# Nanobody variants against L-carnitine dehydrogenase

The target was L-carnitine dehydrogenase from Alphaproteobacteria.

Target sequence: MNDALFQSAFRVLPDWVDYNGHMGDFAYGIAFSRSVTALMEEIGLGEAYRAENQATLYTLEMRIGYQRECHEGDAFTVATRVLAVDAKRMHLYQEMLDESGERLAWCEQVLLHVARKSGKPKAAPFPPVAAAHLQEMEMAQRDIPYPDWLNRRTGLG

Starting nanobody, numbered sequentially along the chain: EVQLLESGGGEVQPGGSLRLSCAASGFTSSSGAASWYRQAPGKQREWVSHISSVGYTQYAESVKGRFTISRDNAKNTLYLQMSSLRAEDTAVYYCARLMILDGDFEKVWGQGTLVTVKP

Predicted complex (target, then binder):
């Protein structure tokens, strides 16, 4: 297990399965998105920060690859890697892993920090403490292997 | 069963200091980020401070430089050291942590501890 990755634990909920008892494609997206919400809480960009600063993260791009089915009650973990961070954005790669460590799905997201100024949403720099935390995660995780099928260049610019 | 229990509130003079504690039980030793909130009479609950699982801290502007959040993982306890207290700091103080249980979010709150700063 790689302790450098941010991890969230899940079970496939009853509402997440289709008629055939398989986790629906939408539910994978819910799990990946909830893992980002958990990361936001960890780095101090949670609900309180967002309300006090009229700020949030906008998802600019989300790509999901589906590799294995799973069923109601199955346990899994989402491991989130910070691929890159700049002043206003972060680029994440996530894997959904079963109890044996086999990948069920993967997700790549680009997110933008947005704050309202005079009632208008604008891209804004991360607060310094959150930026420092994200940069530390990126540094700690940079030697983790990068999957060959994810051929997008890490480029926030 | 997860629980948070605040203590250390009381009555102080302006300029005084208090240290609040929040004891956690039922949580794993790898507990996540935690926060302090407060609610003054007749006002909405407001965020005060945040500490990440690895010790990064953040503060509301109204308390920055006067309050210090910290944690002791061995005791599973969160602290808020308050100094240079003012009348507007009078409030019930709550600790809170976000739990993710089987894909659902649940914010866990303590019962609160009262801090009164005399006028």
């Amino acid at each position: 297990m790689n302790d450098a990755l941010f991890q969230s634990a899940f079970r496939v909920l009853p509402d997440w399965v289709d008629y055939n008892g398989h986790m629906g494609d939408f539910a994978y997206g819910i799990a990946f998105s909830r893992s980002v919400t958990a990361l936001m809480e960890e780095i101090g960009l949670g609900e309180a920060y967002r309300a006090e600063n009229q700020a949030t993260l906008y998802t600019l791009e989300m790509r999901i690859g589906y590799q294995r089915e799973c069923h109601e009650g199955d346990a899994f973990t989402v491991a989130t890697r910070v691929l890159a961070v700049d002043a206003k954005r972060m680029h994440l790669y996530q894997e959904m892993l079963d109890e044996s460590g086999e990948r069920l799905a993967w997700c790549e997201q680009v997110l933008l920090h947005v704050a309202r100024k005079s009632g208008k949403p604008k891209a804004a720099p991360f607060p310094p403490v959150a930026a420092a935390h994200l940069q530390e995660m990126e540094m700690a995780q940079r030697d983790i292997p990068y999957p060959d099928w994810l051929n997008r260049r890490t480029g926030l610019g | 069963e997860v629980q948070l229990l605040e203590s250390g509130g009381g009555e102080v003079q302006p300029g005084g200091s208090l240290r609040l504690s929040c004891a956690a039980s039922g949580f794993t030793s790898s507990s996540g980020a935690a926060s302090w909130y407060r609610q003054a009479p007749g006002k909405q609950r407001e965020w005060v401070s945040h500490i990440s699982s690895v010790g990064y801290t953040q503060y509301a502007e109204s308390v920055k430089g006067r309050f210090t959040i910290s944690r002791d993982n061995a005791k599973n306890t969160l602290y808020l050291q308050m100094s240079s207290l003012r009348a507007e700091d009078t409030a019930v103080y709550y600790c809170a942590r976000l739990m993710i249980l089987d894909g659902d979010f649940e914010k866990v709150w303590g019962q609160g501890t009262l801090v009164t700063v005399k006028p």

All structures and binding outcomes here were predicted, with no measurements behind them.

## CDR2, CDR3 and the target's helices

The first variant combined Ala34 to Met, Tyr56 to Arg and Leu98 to Gly. Ala34 in CDR1 had no stable contact, while Leu98 in CDR3 lay against target Glu41. Tyr56 in CDR2 covered target Val129, Ala132 and His133 and hydrogen-bonded to Glu136. Introducing these replacements greatly increased predicted affinity, and all were carried forward. Arg56 formed a salt bridge with Glu136, while Met34 and Gly98 made no lasting contact. They may have helped by reshaping the loops, but no replacement could be credited alone.

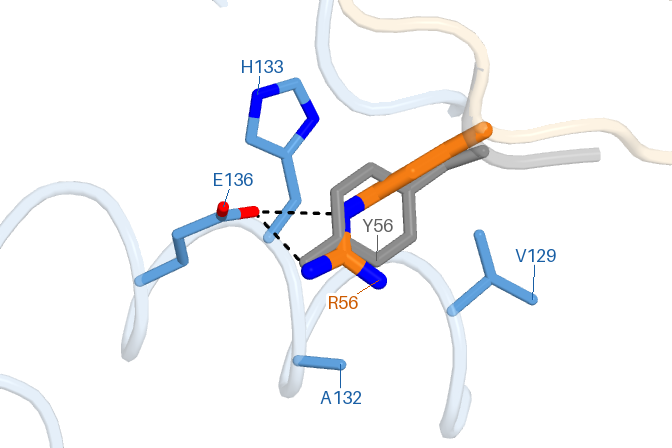
Tyr56 to Arg, with the old side chain gray, the new one orange, and target Val129, Ala132, His133 and Glu136 blue. Only one of the repeated predictions is pictured each time, with dashes for its possible hydrogen bonds; the text follows the consensus of the predictions, so the two can differ.

Ser53 to Trp in CDR2 came with Phe105 to Trp in CDR3. Ser53 had hydrogen-bonded to target Glu42 through both backbone and hydroxyl, and Phe105 had rested on target Thr37, Ala38 and Glu41. The pair yielded a much looser predicted binder than the best design so far. Trp53 reached target Phe6 and Met137 but lost the bonds to Glu42, Trp105 left Thr37, and the nanobody shifted. The larger rings probably did not fit the original seating.

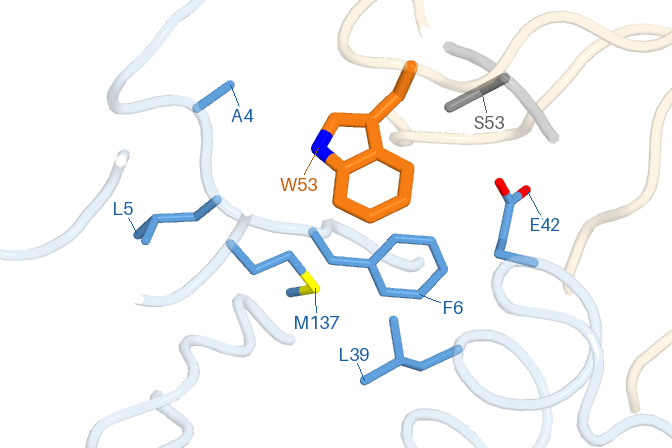
Ser53 to Trp near target Phe6, Glu42 and Met137.

The next variant joined Gln58 to Met in CDR2 with Gly103 to Trp and Asp104 to Gln in CDR3. Gln58 had touched target Val129, while the Gly103 backbone and Asp104 carboxylate held target Arg34. These replacements made predicted binding weaker. Met58 added target Gly44, and Trp103 gained a broad, largely hydrophobic patch including target Trp16, Met23 and Phe76. However, Gln104 reduced the salt bridge to a hydrogen bond, and binder His50 released the backbone of target Glu41. Those losses may have outweighed the added packing.

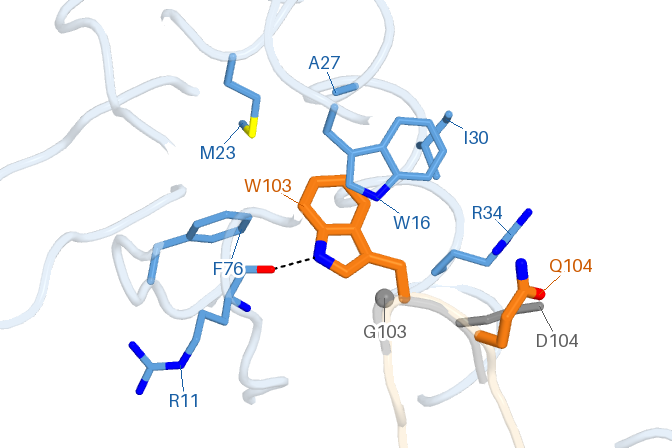
Gly103 to Trp and Asp104 to Gln among target Arg11, Trp16, Met23, Arg34 and Phe76.

Ser52 to His and Ser53 to His altered neighboring CDR2 residues that both met target Glu42. The computed verdict was that binding worsened greatly. His52 touched target Glu42 and His133, and His53 kept the backbone bond to Glu42 but not the side-chain one. The nanobody moved and His50 again lost its bond, suggesting too little room for the rings.

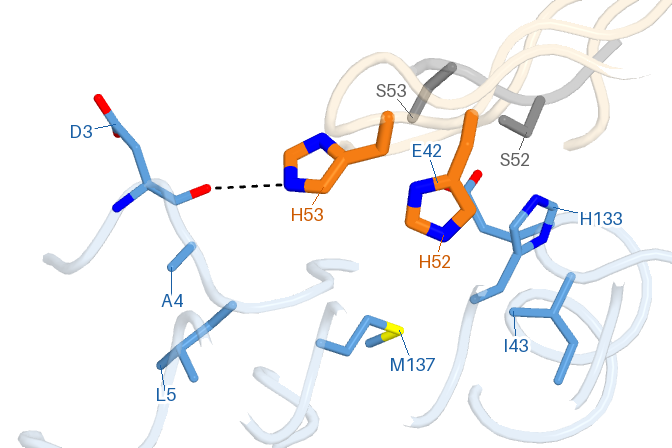
Ser52 to His and Ser53 to His beside target Glu42, Ile43, His133 and Met137.

Another variant changed the same serines beside target Glu42, this time Ser52 to Arg and Ser53 to Thr. With these made, the nanobody was expected to bind far worse. Arg52 formed salt bridges with target Glu42 and Glu136 and a hydrogen bond to His133, while Thr53 kept only the backbone bond. Complementary charge apparently could not repay the extra bulk or the missing hydroxyl bond.

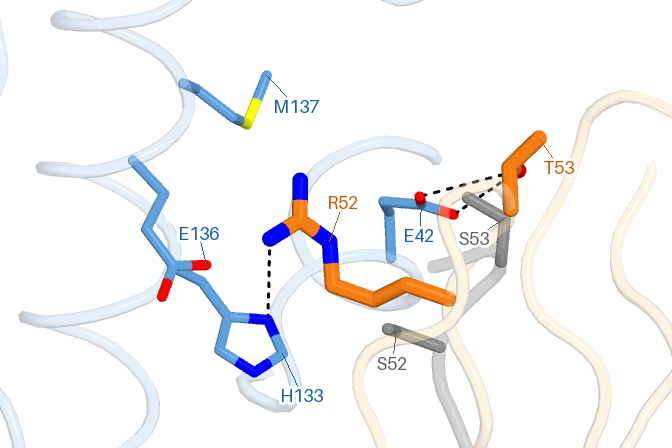
Ser52 to Arg and Ser53 to Thr with target Glu42, His133, Glu136 and Met137.

## CDR3 and the residues facing target Glu41 and Glu42

Ser29 to Phe in CDR1 was paired with Asp102 to Glu in CDR3. In the best design so far, Ser29 had no regular partner and Asp102 only grazed target Leu13. This variant's affinity was estimated to be higher, and both replacements were kept. Phe29 still had no partner and Glu102 still only grazed Leu13, so the contacts did not explain the gain.

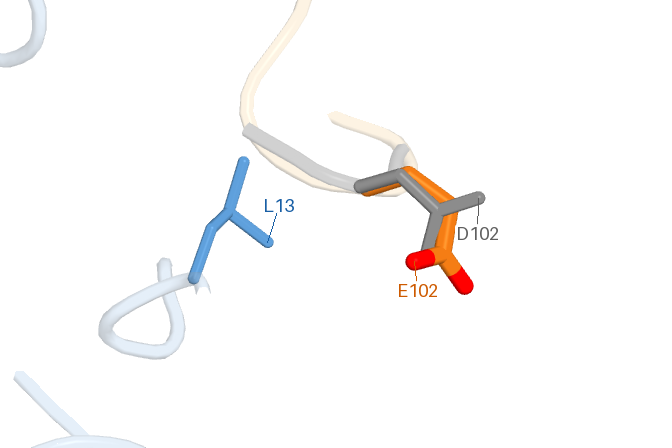
Asp102 to Glu beside target Leu13.

Phe105 to Asp and Lys107 to Leu both fell in CDR3. Phe105 had covered target Thr37, Ala38 and Glu41, and Lys107 had brushed Glu41 and Glu47. Introducing the pair sharply decreased predicted affinity. No reliable binding arrangement emerged, so new contacts could not be read. Trading a ring for a carboxylate while removing a positive charge plausibly suited this acidic surface poorly.

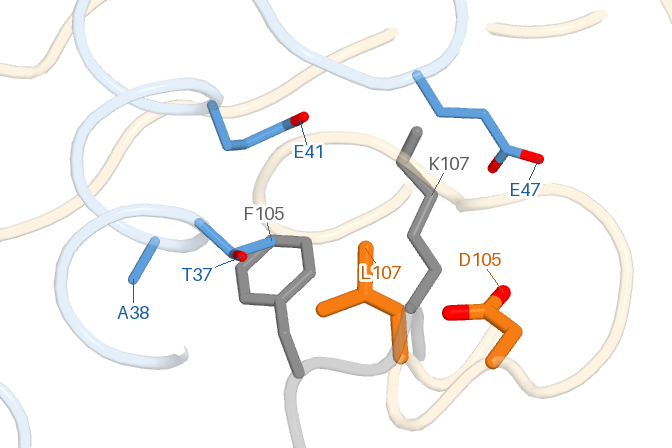
Phe105 to Asp and Lys107 to Leu, overlaid on the earlier pose, with target Thr37, Ala38, Glu41 and Glu47.

His50 to Tyr in CDR2 came with Gly103 to Gln. His50 had hydrogen-bonded to the backbone of target Glu41, and Gly103 had used its own backbone to bond to target Arg34. Applied together, they yielded a far looser binder in the prediction. The nanobody could not be placed with confidence. Tyrosine may have been too long for histidine's bond, or the loop may have needed glycine's flexibility.

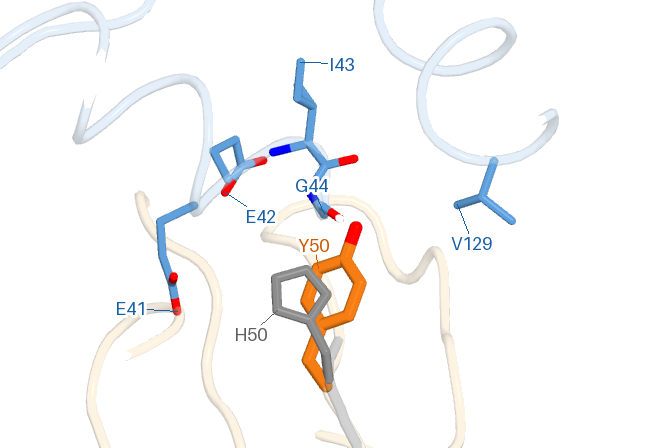
His50 to Tyr, overlaid on the earlier pose, near target Glu41, Glu42, Gly44 and Val129.

Ala33 to His in CDR1 accompanied Phe105 to Leu. The Ala33 backbone had bonded to target Glu42, and Phe105 had lain along the same helix around Ala38. The replacements made modelled binding much weaker and left the pose uncertain. Crowding near Glu42 and loss of the flat aromatic face were both possible causes.

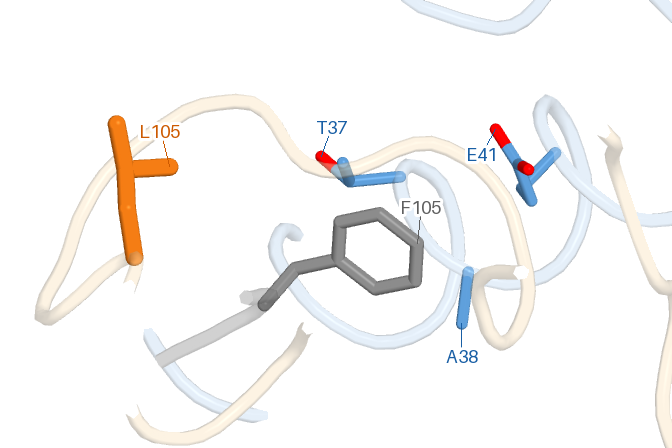
Phe105 to Leu, overlaid on the earlier pose, against target Thr37, Ala38 and Glu41.

## The target's Arg11 strand and Glu136 helix

Arg56 to Tyr was combined with Ile100 to Val in CDR3. Arg56 had touched target Ala132 and His133 and paired with Glu136, while Ile100 had met target Phe10 and Arg34. Predicted binding improved, and this became the best design so far. Tyr56 regained Val129 and its hydrogen bond to Glu136, Val100 settled against target Ser8 and Phe10, and binder Glu102 formed a backbone-to-backbone bond with target Arg11. The smaller valine may have let CDR3 approach the strand. The result also cast doubt on Arg56 as the source of the first variant's gain.

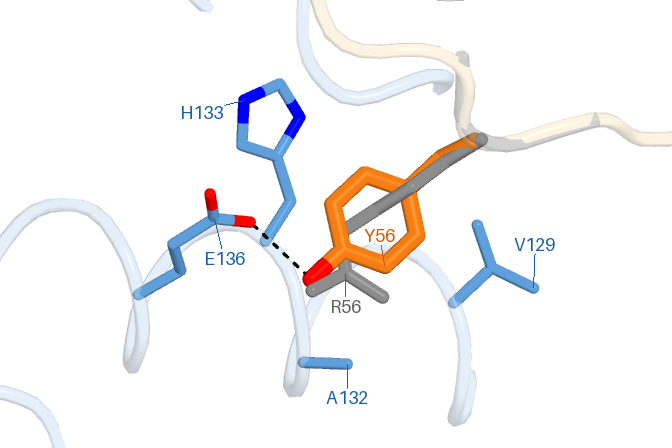
Arg56 to Tyr against target Val129, Ala132, His133 and Glu136.

Glu102 to Asp and Gly103 to Arg changed the CDR3 residues whose backbones bonded to target Arg11 and Arg34, respectively. With both made, the nanobody was predicted to bind much worse. Arg103 kept the Arg34 bond and formed a salt bridge with target Asp15, but Asp102 lost Arg11 and merely skimmed Leu13. Losing the strand contact may have cost more than the new charge pairing returned.

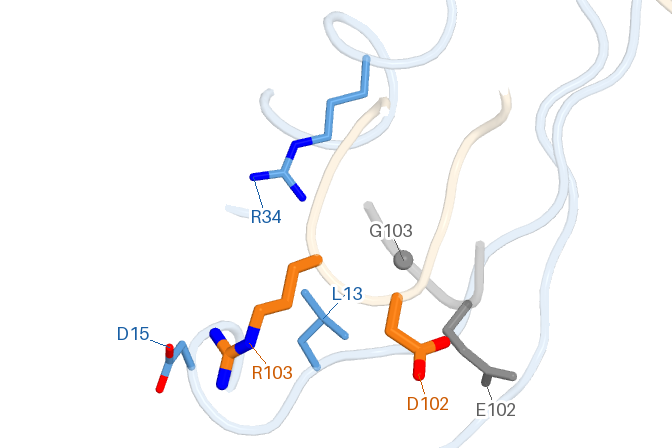
Glu102 to Asp and Gly103 to Arg near target Leu13, Asp15 and Arg34, with the old binder overlaid on the new pose.

## The loops around target Glu42 and Arg34

Gly32 to Met in CDR1 came with Ser53 to Asn and Val54 to Ala in CDR2. Gly32 had lightly touched target Glu42, Ser53 had bonded to it, and Val54 had leaned on target His133. Affinity was estimated to be far lower than that of the best design so far. The complex was too uncertain to interpret, although disruption around Glu42 would fit the other Ser53 variants.

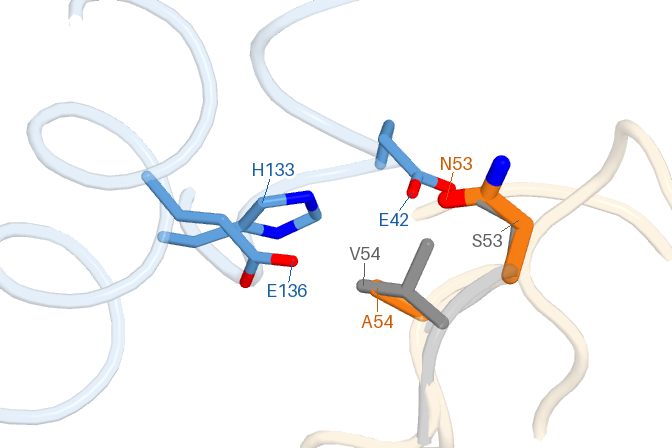
Ser53 to Asn and Val54 to Ala, overlaid on the earlier pose, with target Glu42, His133 and Glu136.

The next variant carried Ser52 to Leu, Glu102 to Gly and Asp104 to Ile. Ser52 had sat just within reach of target Glu42 and His133, Glu102 had held target Arg11, and Asp104 had paired with target Arg34. Introducing them greatly decreased computed affinity, and no dependable pose was found. Isoleucine cannot form a salt bridge, but bulk at position 52 or a floppier CDR3 could also have contributed.

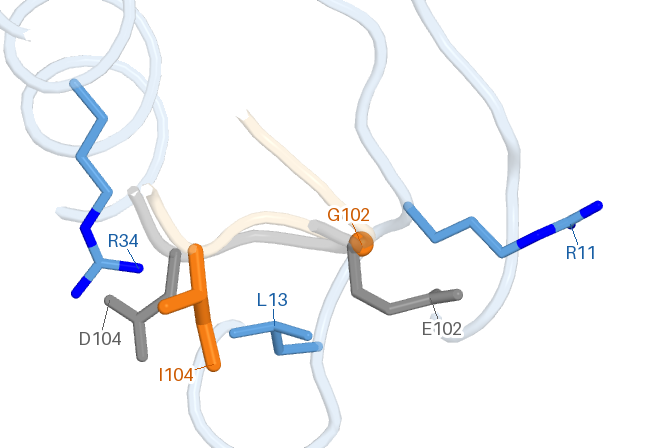
Glu102 to Gly and Asp104 to Ile with target Arg11, Leu13 and Arg34.

Ser52 to Leu was also tried with Val100 to Ile. Ser52 had only skirted target Glu42 and His133, and Val100 had contacted target Ser8 and Phe10. This yielded a much looser predicted binder. Leu52 pressed against target Glu42, Ile43, Gly44 and Val129, and Ile100 met Phe10, Arg34 and Ala38. Meanwhile, binder His50 lost its bond and Tyr56 left target His133. Since earlier leading designs had tolerated Ile100, crowding by leucine seemed the likelier main cause.

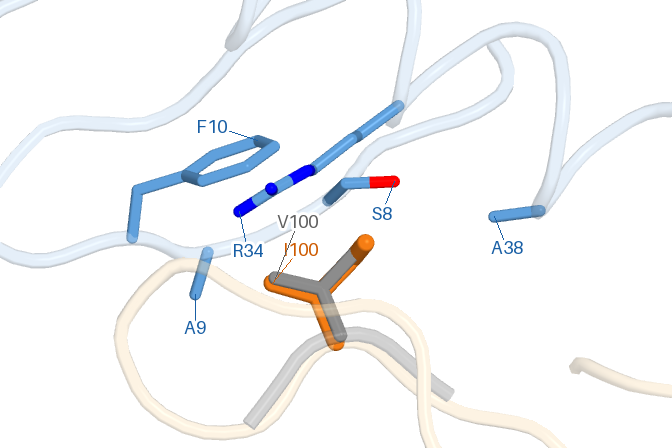
Val100 to Ile among target Ser8, Phe10, Arg34 and Ala38.

Gly32 to Arg, Ala33 to Ser and Glu102 to Arg came together. Gly32 had grazed target Glu42, Ala33 had packed against and bonded to it, and Glu102 had engaged target Arg11. The combination made predicted binding far weaker. Arg32 bonded to the backbone of target Gln7, and Ser33 added bonds to Glu41 and Glu42, but binder Ser53 lost its bonds to Glu42 and Arg102 left Arg11. The new serine may have competed with Ser53 for the same carboxylate.

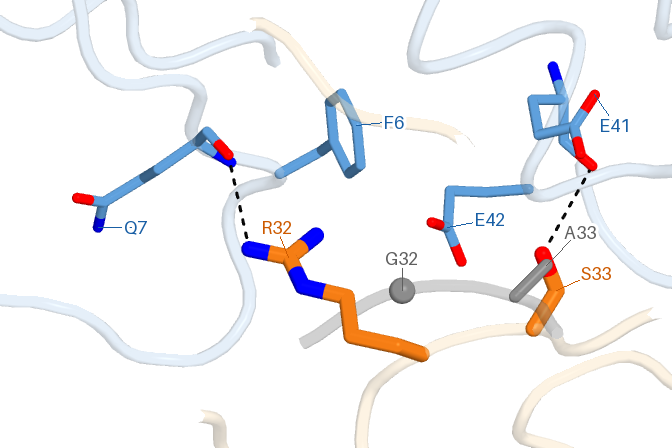
Gly32 to Arg and Ala33 to Ser near target Phe6, Gln7, Glu41 and Glu42.

His50 to Asn was paired with Gly98 to Arg. His50 had bonded to the backbone of target Glu41, a residue Gly98 scarcely reached. By the computed verdict, binding worsened greatly. Arg98 formed salt bridges with target Glu41 and Glu47, but Asn50 made no stable contact and binder Glu102 lost its backbone bond to Arg11. Asparagine was perhaps too short, and arginine may have displaced CDR3.

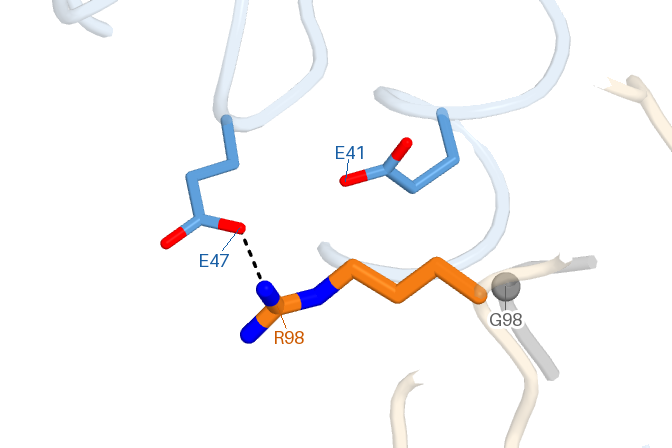
Gly98 to Arg with target Glu41 and Glu47.

Val54 to Thr, Glu102 to Asp and Asp104 to Gln replaced residues that had contacted target His133, Arg11 and Arg34, respectively. With these made, the nanobody was expected to bind worse. Thr54 kept only glancing contacts, Asp102 lost Arg11, and Gln104 met Arg34 through packing and a hydrogen bond instead of a salt bridge. Each modest change apparently loosened a contact, though their shares could not be separated.

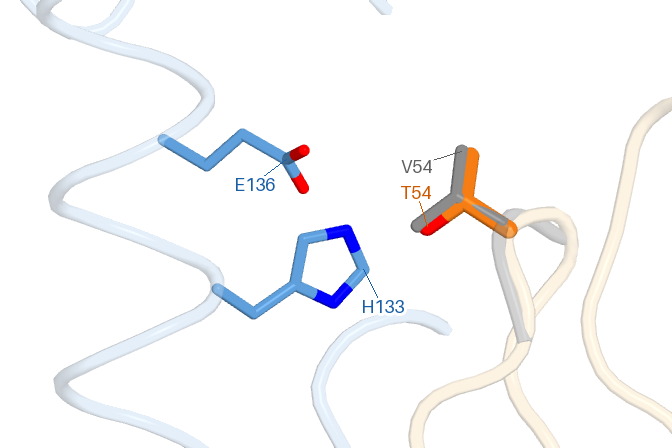
Val54 to Thr beside target His133 and Glu136.

## The whole interface

The best design overall carried Ser29 to Phe, Ala34 to Met, Leu98 to Gly, Ile100 to Val and Asp102 to Glu, with position 56 back at tyrosine. It was predicted to bind far better than the start, with a confidently modelled interface.

Final sequence: EVQLLESGGGEVQPGGSLRLSCAASGFTFSSGAMSWYRQAPGKQREWVSHISSVGYTQYAESVKGRFTISRDNAKNTLYLQMSSLRAEDTAVYYCARGMVLEGDFEKVWGQGTLVTVKP

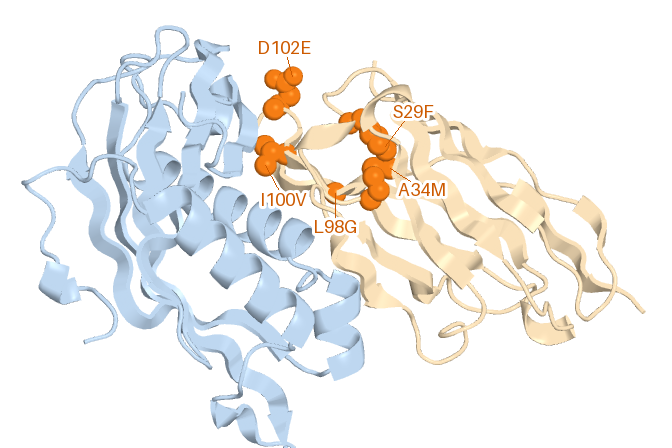
The final complex, with the target pale blue, the binder pale orange and side chains that differ from the start as orange spheres.

The predictions favored a close polar fit around target Glu41 and Glu42. On the binder, that meant His50 bonding to the Glu41 backbone, Ala33 and Ser53 bonding to Glu42, and small residues at positions 32, 52 and 98. Nonpolar surfaces flanked this center, with binder Phe105 on target Thr37 and Ala38, Val54 on target His133, Tyr56 along the target's Glu136 helix, and framework Trp47 on target Ala48. In CDR3, the preferred arrangement put Val100 and Glu102 against the target strand, while Gly103 and a negatively charged Asp104 held target Arg34.

The predictions disfavored variants that enlarged Ala33, Ser52, Ser53 or Gly103, replaced His50 or Phe105, or removed the charge of Asp104. Because replacements always came in groups, these preferences remained inferences. Across the series, extra salt bridges or packing repeatedly failed to improve predicted binding when the existing bonds to target Glu41, Glu42 or Arg11 were lost.